Designing a minibinder against a PRISE-like Rossmann-fold protein

A lysine near the start of a target helix marks this binding site, flanked by loops that carry hydrophobic side chains and, farther off, a pair of arginines. The target is a PRISE-like Rossmann-fold domain-containing protein from rosids, and the binder is an 81-residue, three-helix minibinder. Nothing here has been assayed, so the structures and all effects on binding are model predictions.

Target sequence: MEPQTHDNNNFVALIVGVTGLTGVSLAETLICPQCLGGPWKVYGAARRPLPPWFPPSLLHHFITLDALDNEDARAKLSPIAHEITHVFWVTFQIRDDEETNVAMNGAMLTNVLNVLRSATSARLSHVSIQTGTKHYMGPINDPVRSLQLASHDPPFHETMPRLPYPNFYYALEDLVAAYAPSLTYSVHRASIIIGASTRGTHNALLMLAAYAAICRHEGLPFRYPREQVHMGAFLRHDGRQGAGGATRVGRDDGEGQKRSV

Starting binder: GIEIDENLRRVFEVIYEVLERMDELWGPDGLDDDDVNPIKFQVSEAIMENSSDREKAVKIITQIKALKTFRELKSFVKSYV

Predicted structure:
Amino acid sequence: MEPQTHDNNNFVALIVGVTGLTGVSLAETLICPQCLGGPWKVYGAARRPLPPWFPPSLLHHFITLDALDNEDARAKLSPIAHEITHVFWVTFQIRDDEETNVAMNGAMLTNVLNVLRSATSARLSHVSIQTGTKHYMGPINDPVRSLQLASHDPPFHETMPRLPYPNFYYALEDLVAAYAPSLTYSVHRASIIIGASTRGTHNALLMLAAYAAICRHEGLPFRYPREQVHMGAFLRHDGRQGAGGATRVGRDDGEGQKRSV
Amino acid sequence: GIEIDENLRRVFEVIYEVLERMDELWGPDGLDDDDVNPIKFQVSEAIMENSSDREKAVKIITQIKALKTFRELKSFVKSYV
Repeated sequence: MEPQTHDNNNFVALIVGVTGLTGVSLAETLICPQCLGGPWKVYGAARRPLPPWFPPSLLHHFITLDALDNEDARAKLSPIAHEITHVFWVTFQIRDDEETNVAMNGAMLTNVLNVLRSATSARLSHVSIQTGTKHYMGPINDPVRSLQLASHDPPFHETMPRLPYPNFYYALEDLVAAYAPSLTYSVHRASIIIGASTRGTHNALLMLAAYAAICRHEGLPFRYPREQVHMGAFLRHDGRQGAGGATRVGRDDGEGQKRSV
Repeated sequence: GIEIDENLRRVFEVIYEVLERMDELWGPDGLDDDDVNPIKFQVSEAIMENSSDREKAVKIITQIKALKTFRELKSFVKSYV
């Protein structure tokens, strides 16, 4: 074992949703030895096997995981739970009924975090979650009801109050915030347009990973719910090369704070 | 199709680029219903966020909800590009 690795190693990522667009980009970023906070050990998890296009070299390990199945989460994650320092939650399930979405997505994240936190000598220190701009717009998954309920108007900014009806994004934020200060967390309220609008190989969630690494190295907990971190620089990074032009839409896509205009 | 303004049309162009990349990556057999629903939802988020007319946005999103496959979604989005 190299003497230097004990001082610089030991960030271990679990990317839940690794085969999605954000997950692939995050894996590409984290696997690079020069990544901030690196070198990372990278676990990727998804419900299905890695597709043929997924380069296996982007991960140190892959886990087929059904996060909604508590028994599967225990069986698959218990052997590695003691290693994991960072969870990157970049997956969700969506149905028309928002109460169902709250229950399903909450259970998925709870199942995973319970296993990782229950490990002997657990090392989990940070949870990053990707949500979206439904945070500000209400139940767009029920579009008829959406016309009947209040919404914030763009441009959105992160200090806008929650809307007074169910939203699984709120449930996920509350879930991770309840572990503070023992765990730090960050929330990225992404738009699919912003995540894809850069021309580079950079990933919006690279900045989320980088911020989590900085907080861990400095021994600082992530700021409590009073101030949630949004990684604005992620808007300019795309972990995949593409032919499309970059377009920015929305002004408060969880990147950098924008106060009322 | 429903009439949309220039800003929303540009949003559809970007959405289409994302869907093209996903199609290239996953191929014709790669995405099932459980994969498609989150994508449909994220597309719907982008449309609602960038619409100046909520009633038009709701009509478009209602049409997206009725789509069953990734191919249908991609074709629907392409029709606005």

At the outset, binder helix 1 lies against target W53, I192 and I193. Helix 2 runs from target R48 past F92 to that lysine, K134, and helix 3 follows the target loop from N141 to S151. Each variant is built on the best design so far, called the parent, and every mutation is in the binder.

The first variant combines D23S, L25K and N50F. Binder L25 only grazes target W53, and the other two have no steady contact. Predicted binding is stronger, and this becomes the parent. The binder settles into a new position, with F50 against target I193 and K25 lying on target W53 and making a backbone hydrogen bond to it. Covering a hydrophobic isoleucine plausibly helps, though the mutations cannot be credited separately.

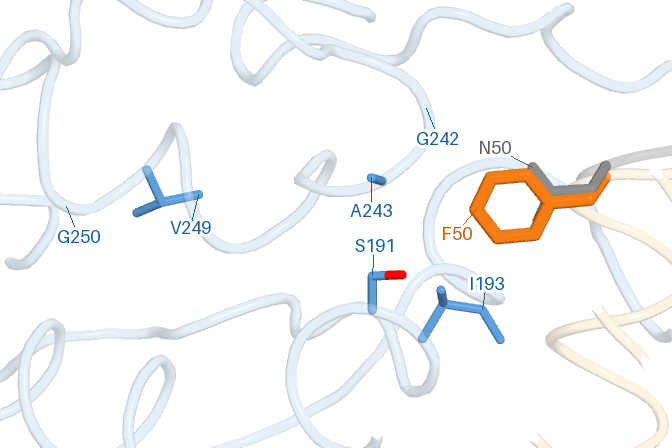
N50F near target S191 and I193, with the old side chain gray, the new one orange and target residues blue. Throughout, dashed lines are the polar contacts of just the one model drawn; some don't hold up in repeat predictions, and the text doesn't count them.

Next come I15M, A46L, M48E and V58I. In the parent, I15 and A46 touch target I193, M48 touches M137 and I140, and V58 touches P143 and L147. Predicted binding is about the same, so the parent stays. Binder M15 loses contact, L46 moves to target I192, E48 keeps only M137, and I58 keeps the valine's partners. These positions seem tolerant, unless gains and losses cancel.

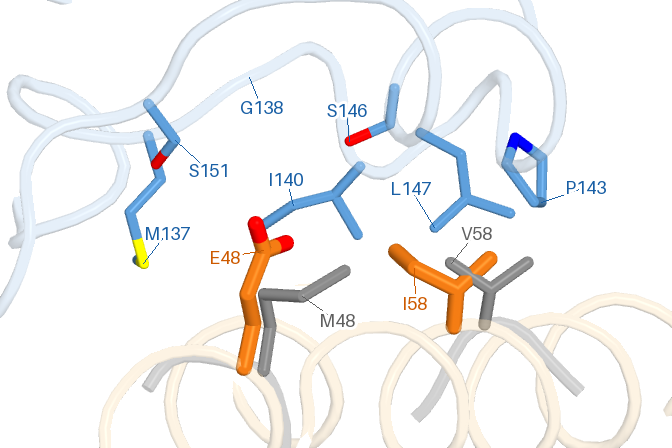
M48E and V58I with target M137, I140, P143 and L147.

V14R, D35E, K59A and T62E are tried together. Binder V14 rests on target I193, D35 forms salt bridges with R47 and R48, T62 brushes P143, and K59 has no steady partner. The set is computed to be favorable and is carried forward in the new parent. R14 still meets target I193, while E35 now hydrogen bonds to target T19, perhaps thanks to its longer reach. Helix 1 may contribute too, as binder V18, K25 and W26 pick up target I192, E28 and V24, respectively.

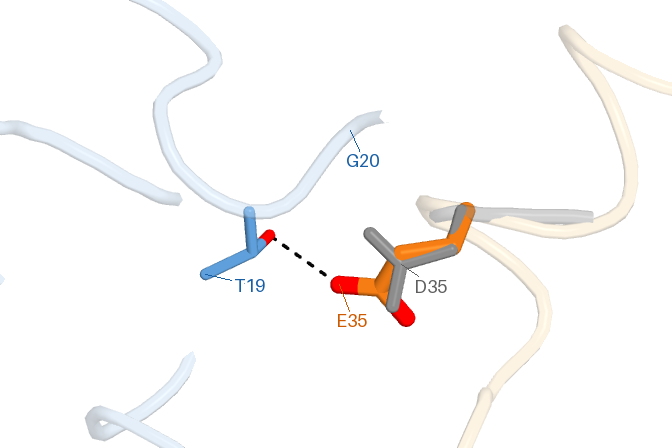
D35E beside target T19 and G20, with the old binder laid onto the new pose.

Another variant carries D32A, Q42N, E55Y and K65N. Binder D32 pairs with target R48, Q42 touches I192, and E55 touches L147. Binder K65 forms a salt bridge with target D96 and a hydrogen bond to the N141 backbone. The variant is predicted to bind much more weakly. N42 and Y55 keep their neighbors, but A32 lets go and N65 only skims target P143. The lost charge pairs at opposite ends of the site are the likely cause.

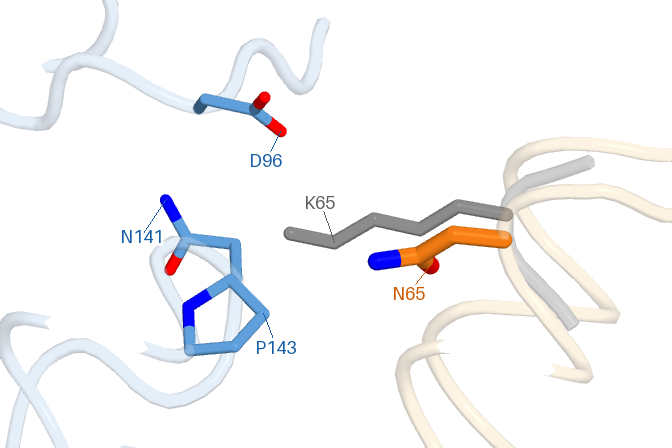
K65N with target D96, N141 and P143.

K65Y changes the same lysine, alongside E13A, E49Q and S52T. Binder E49 lies against target M137, P154 and F156, while E13 and S52 make no lasting contact. Predicted binding is weaker. Q49 gains a hydrogen bond to target T133 and Y65 gains one to the I140 backbone, but the salt bridge to D96 is gone. A neutral hydrogen bond donor seems a poor substitute for the lysine's charge.

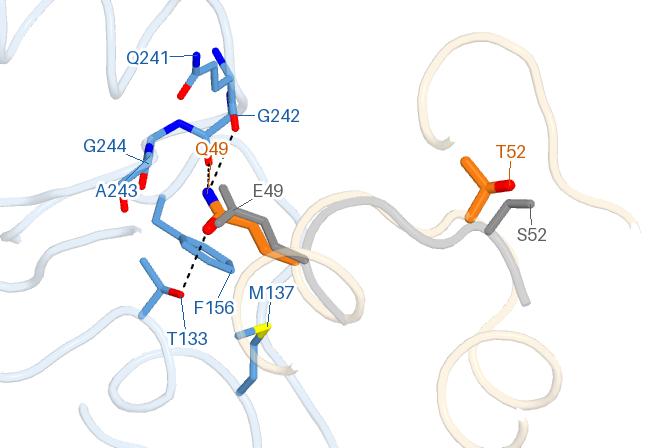
E49Q and S52T with target T133, M137 and F156.

M22W, E45D and A46G follow. Binder M22 touches target L21, and A46 touches I193. Binder E45 fits against target G132, K134 and I140, hydrogen bonding to Y169 and to the backbone of T133 and K134. This set is predicted to impair binding severely. D45 still reaches the backbone but loses Y169, G46 has little contact left, and W22 spreads over more of the target. Backbone NH groups at the start of a helix suit a carboxylate, and aspartate may be too short to satisfy the tyrosine as well.

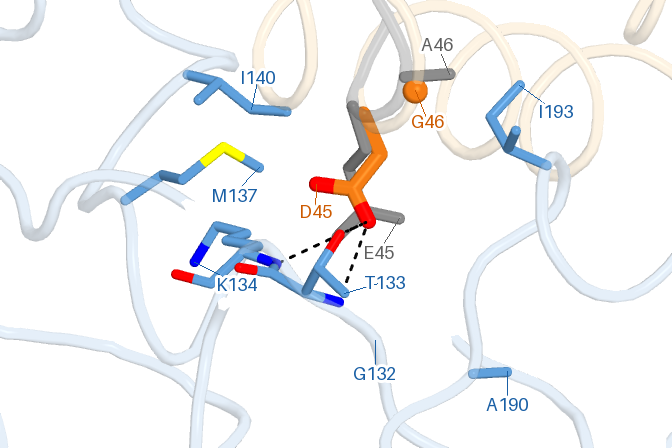
E45D and A46G with target G132, T133, K134 and I193.

Now take V11I, E45N, E49A and R54L. Besides the two glutamates just described, these replace V11, which touches target I193, and R54, which lies along target L147 and hydrogen bonds to S151. The result is computed to be strongly unfavorable. The binder moves, N45 makes none of the glutamate's hydrogen bonds, A49 retains only target M137, and I11 and L54 largely disengage. Losing the polar anchor at position 45 probably accounts for part of this.

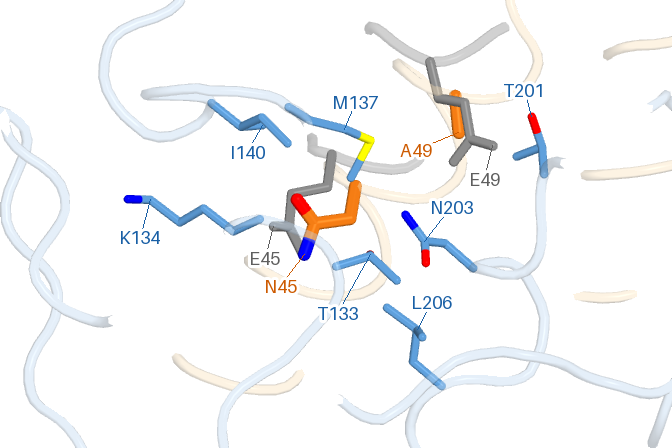
E45N and E49A with target T133, K134, M137 and I140.

F41G, E49P and F50Y all fall in helix 2. Binder F41 nestles among target F92, I94, K134, I140 and N141, E49 sits by M137, P154 and F156, and F50 covers I193 and I194. The variant is predicted to bind more weakly. G41 and Y50 make only glancing contact, while P49 keeps the glutamate's neighbors. Lost hydrophobic burial is a likely reason, and proline may also strain the helix.

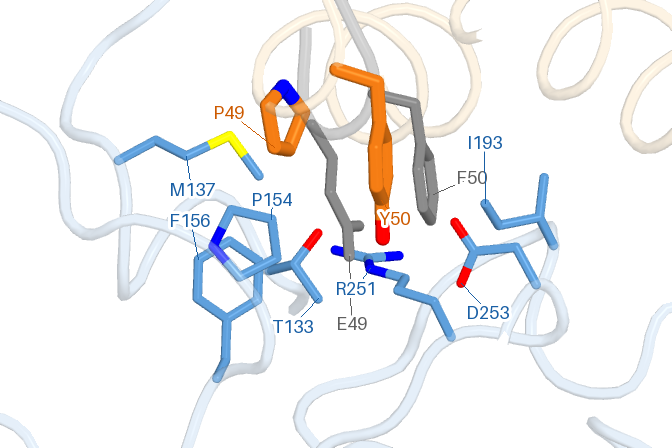
E49P and F50Y with target M137, P154, F156 and I193.

D33L, D34E and E45W alter three acidic residues. Binder D33 pairs with target R48, D34 pairs with R47 and R48, and E45 holds T133, K134 and Y169. Predicted binding is far weaker. In a repositioned binder, W45 makes broad contact and a hydrogen bond to target T133, L33 disengages, and E34 switches its salt bridge to target R95. Extra bulk apparently cannot replace the carboxylate's hydrogen bond network.

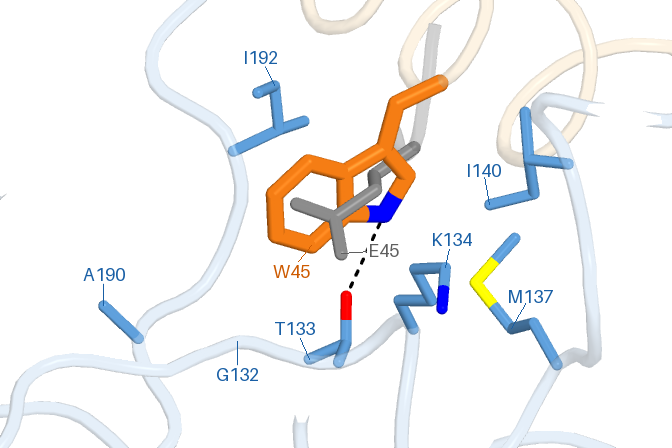
E45W with target T133, K134, M137, I140 and I192.

E45D appears again, with W26K, D33Q and V58S. The parent's W26 lies on target V24 and W53, and its V58 on S146 and L147, with D33 and E45 engaged as before. The combination is computed to be highly unfavorable. D45 bonds to target T133 and K134 but misses Y169. K26 gives up target V24 and bonds to the T19 backbone, Q33 loses the salt bridge, and S58 keeps only L147. A similar result with different companions supports the idea that length matters at position 45.

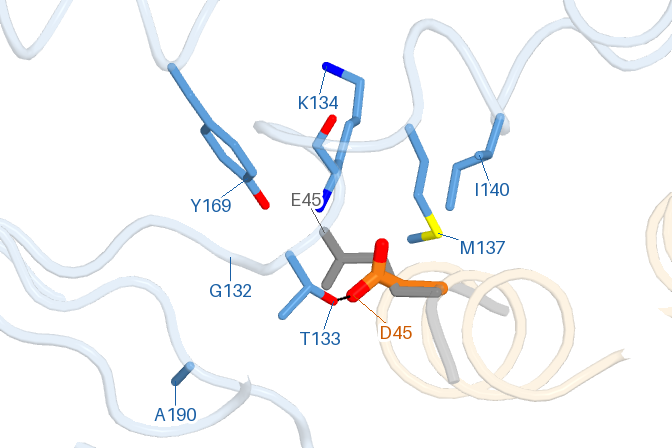
E45D with target T133, K134 and Y169.

F41Y, E45M, E49M and F50L change the face of helix 2 that meets target F92, K134, F156 and I193, respectively. This variant is predicted to bind far more weakly. The binder shifts, although Y41 keeps the phenylalanine's partners and M49 and L50 both touch target I193. M45 sits against target T133 and K134 without hydrogen bonding, so it may be burying polar groups that it cannot satisfy.

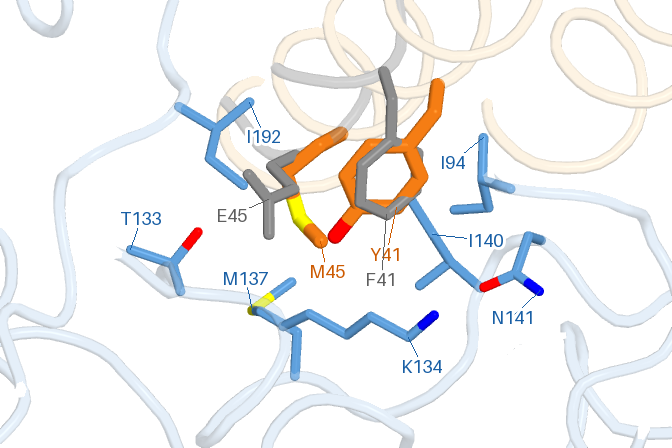
F41Y and E45M with target I94, T133, K134, I140 and I192.

Consider R21Y, N37M and R54Q. Binder R21 grazes target S197 and T198, N37 grazes I94, and R54 contacts L147 and hydrogen bonds to S151. Together they are predicted to impair binding. M37 settles onto target I94 and Y21 stays marginal, while Q54 loses the hydrogen bond. The arginine's long reach may be needed to engage that loop.

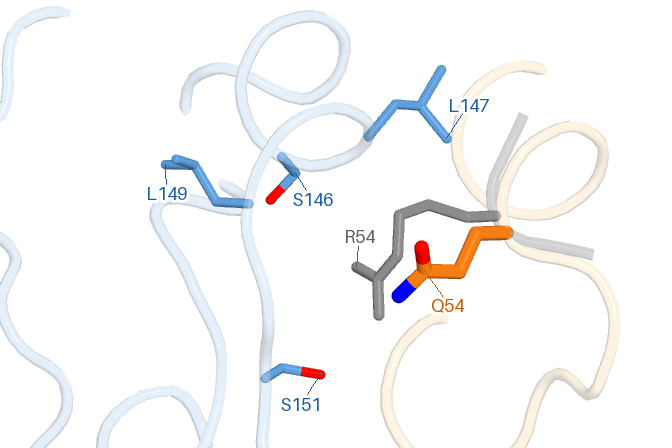
R54Q with target S146, L147, L149 and S151.

W26I, D33E and V58H replace residues that meet target V24 and W53, R48, and S146 and L147, respectively. Predicted binding is essentially unchanged, and the parent is kept. I26 holds only W53, and E33 loses the salt bridge. H58 adds target I140 and P143 and a hydrogen bond to S146, which may offset those losses.

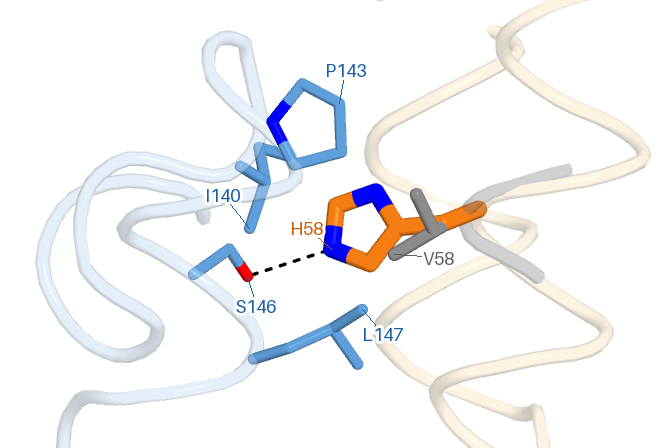
V58H with target I140, P143, S146 and L147.

In the variant with D34E, E35N and F41Y, the original side chains engage the target's R47 and R48, its T19, and its pocket around F92. Predicted binding comes out weaker. E34 keeps the salt bridges, N35 still bonds to T19, and Y41 adds a hydrogen bond to target K134, so these contacts do not readily explain the result. One possibility is an indirect effect, since binder E45 loses its bond to the target T133 backbone.

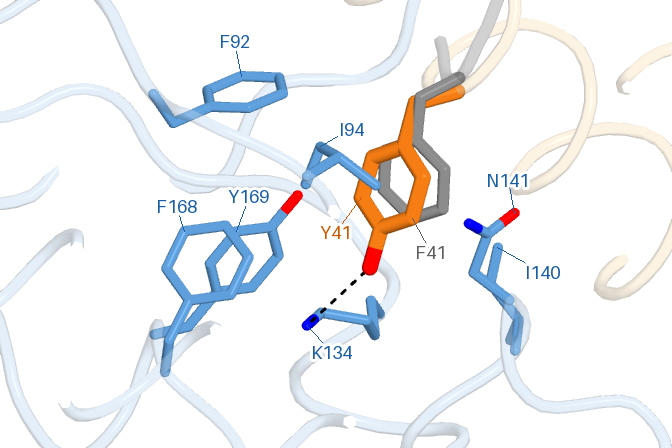
F41Y with target F92, I94, K134, I140 and N141.

K25G and L31A are combined with E45N and R54L. In the parent, K25 pairs with target E28, L31 touches W53, E45 holds the site around K134, and R54 bonds to S151. The mutations are predicted to impair binding greatly. The binder moves, and G25, A31 and L54 have little or no contact. N45 does bond to target T133 and K134 this time, but it lacks both the charge and the link to Y169, which probably adds to the losses.

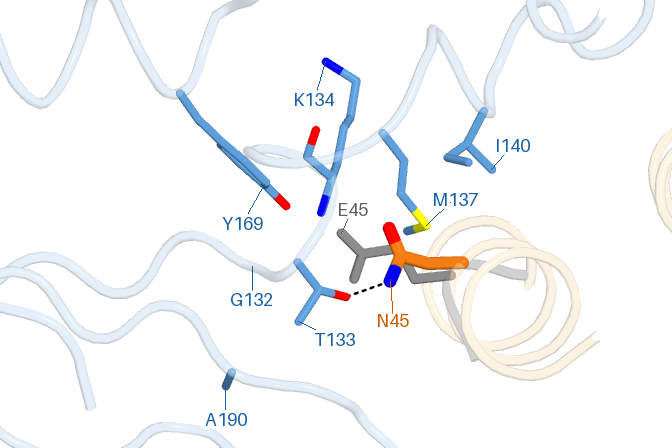
E45N with target T133, K134, I140 and Y169.

M22I, F41T and E45Y replace residues that rest on target L21, fill the pocket by F92, and bond to T133, K134 and Y169. Computed binding is much weaker. The binder is displaced, with I22 still on L21 and T41 touching only target I94. Y45 hydrogen bonds to target K134 but does not reproduce the glutamate's network. Disturbing both central side chains likely leaves helix 2 poorly seated.

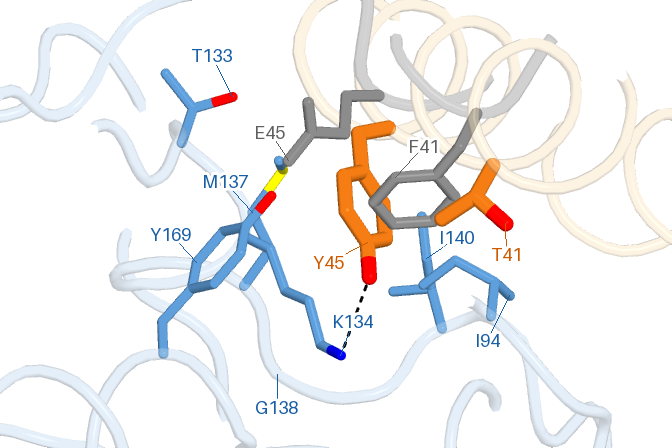
E45Y and F41T with target I94, K134, M137, I140 and Y169.

The best design overall is the third variant, which carries D23S, L25K and N50F plus V14R, D35E, K59A and T62E. It is predicted to bind far more tightly than the starting binder, and its interface is modelled with confidence.

Final binder: GIEIDENLRRVFERIYEVLERMSEKWGPDGLDDDEVNPIKFQVSEAIMEFSSDREKAVAIIEQIKALKTFRELKSFVKSYV

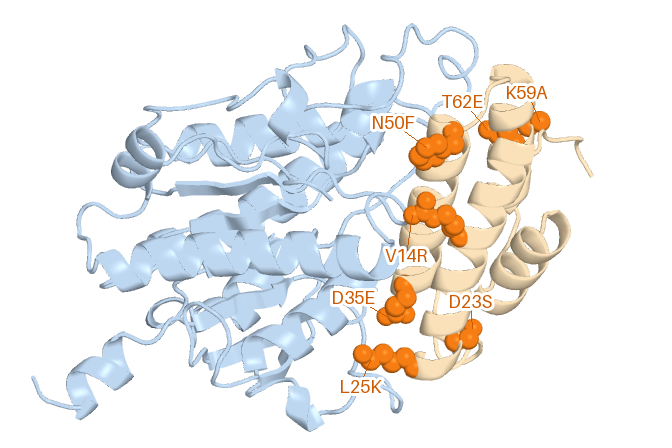
The final complex, with the target pale blue, the binder pale orange and side chains that differ from the start as orange spheres.

For this target, the predictions favor a glutamate at binder position 45 above all, reaching both Y169 and the backbone of T133 and K134 on the target. Every variant that replaces it, whether with D, N, M, W or Y, is predicted to bind far more weakly, although each also carries other mutations. Around it they favor phenylalanine at 41 for the target pocket of F92, I94 and I140, and phenylalanine at 50 over target I193 and I194.

Toward the edges, the favored design has lysine at 65 for target D96, arginine at 54 for S151, lysine at 25 for E28, glutamate at 35 for T19, and acidic residues at 32 to 34 facing R47 and R48. Binder positions 15, 48 and 58 appear to allow some variety. The things to avoid are shortening or neutralizing E45, shrinking or hydroxylating the central phenylalanines, and giving up the positive charge at 54 or 65.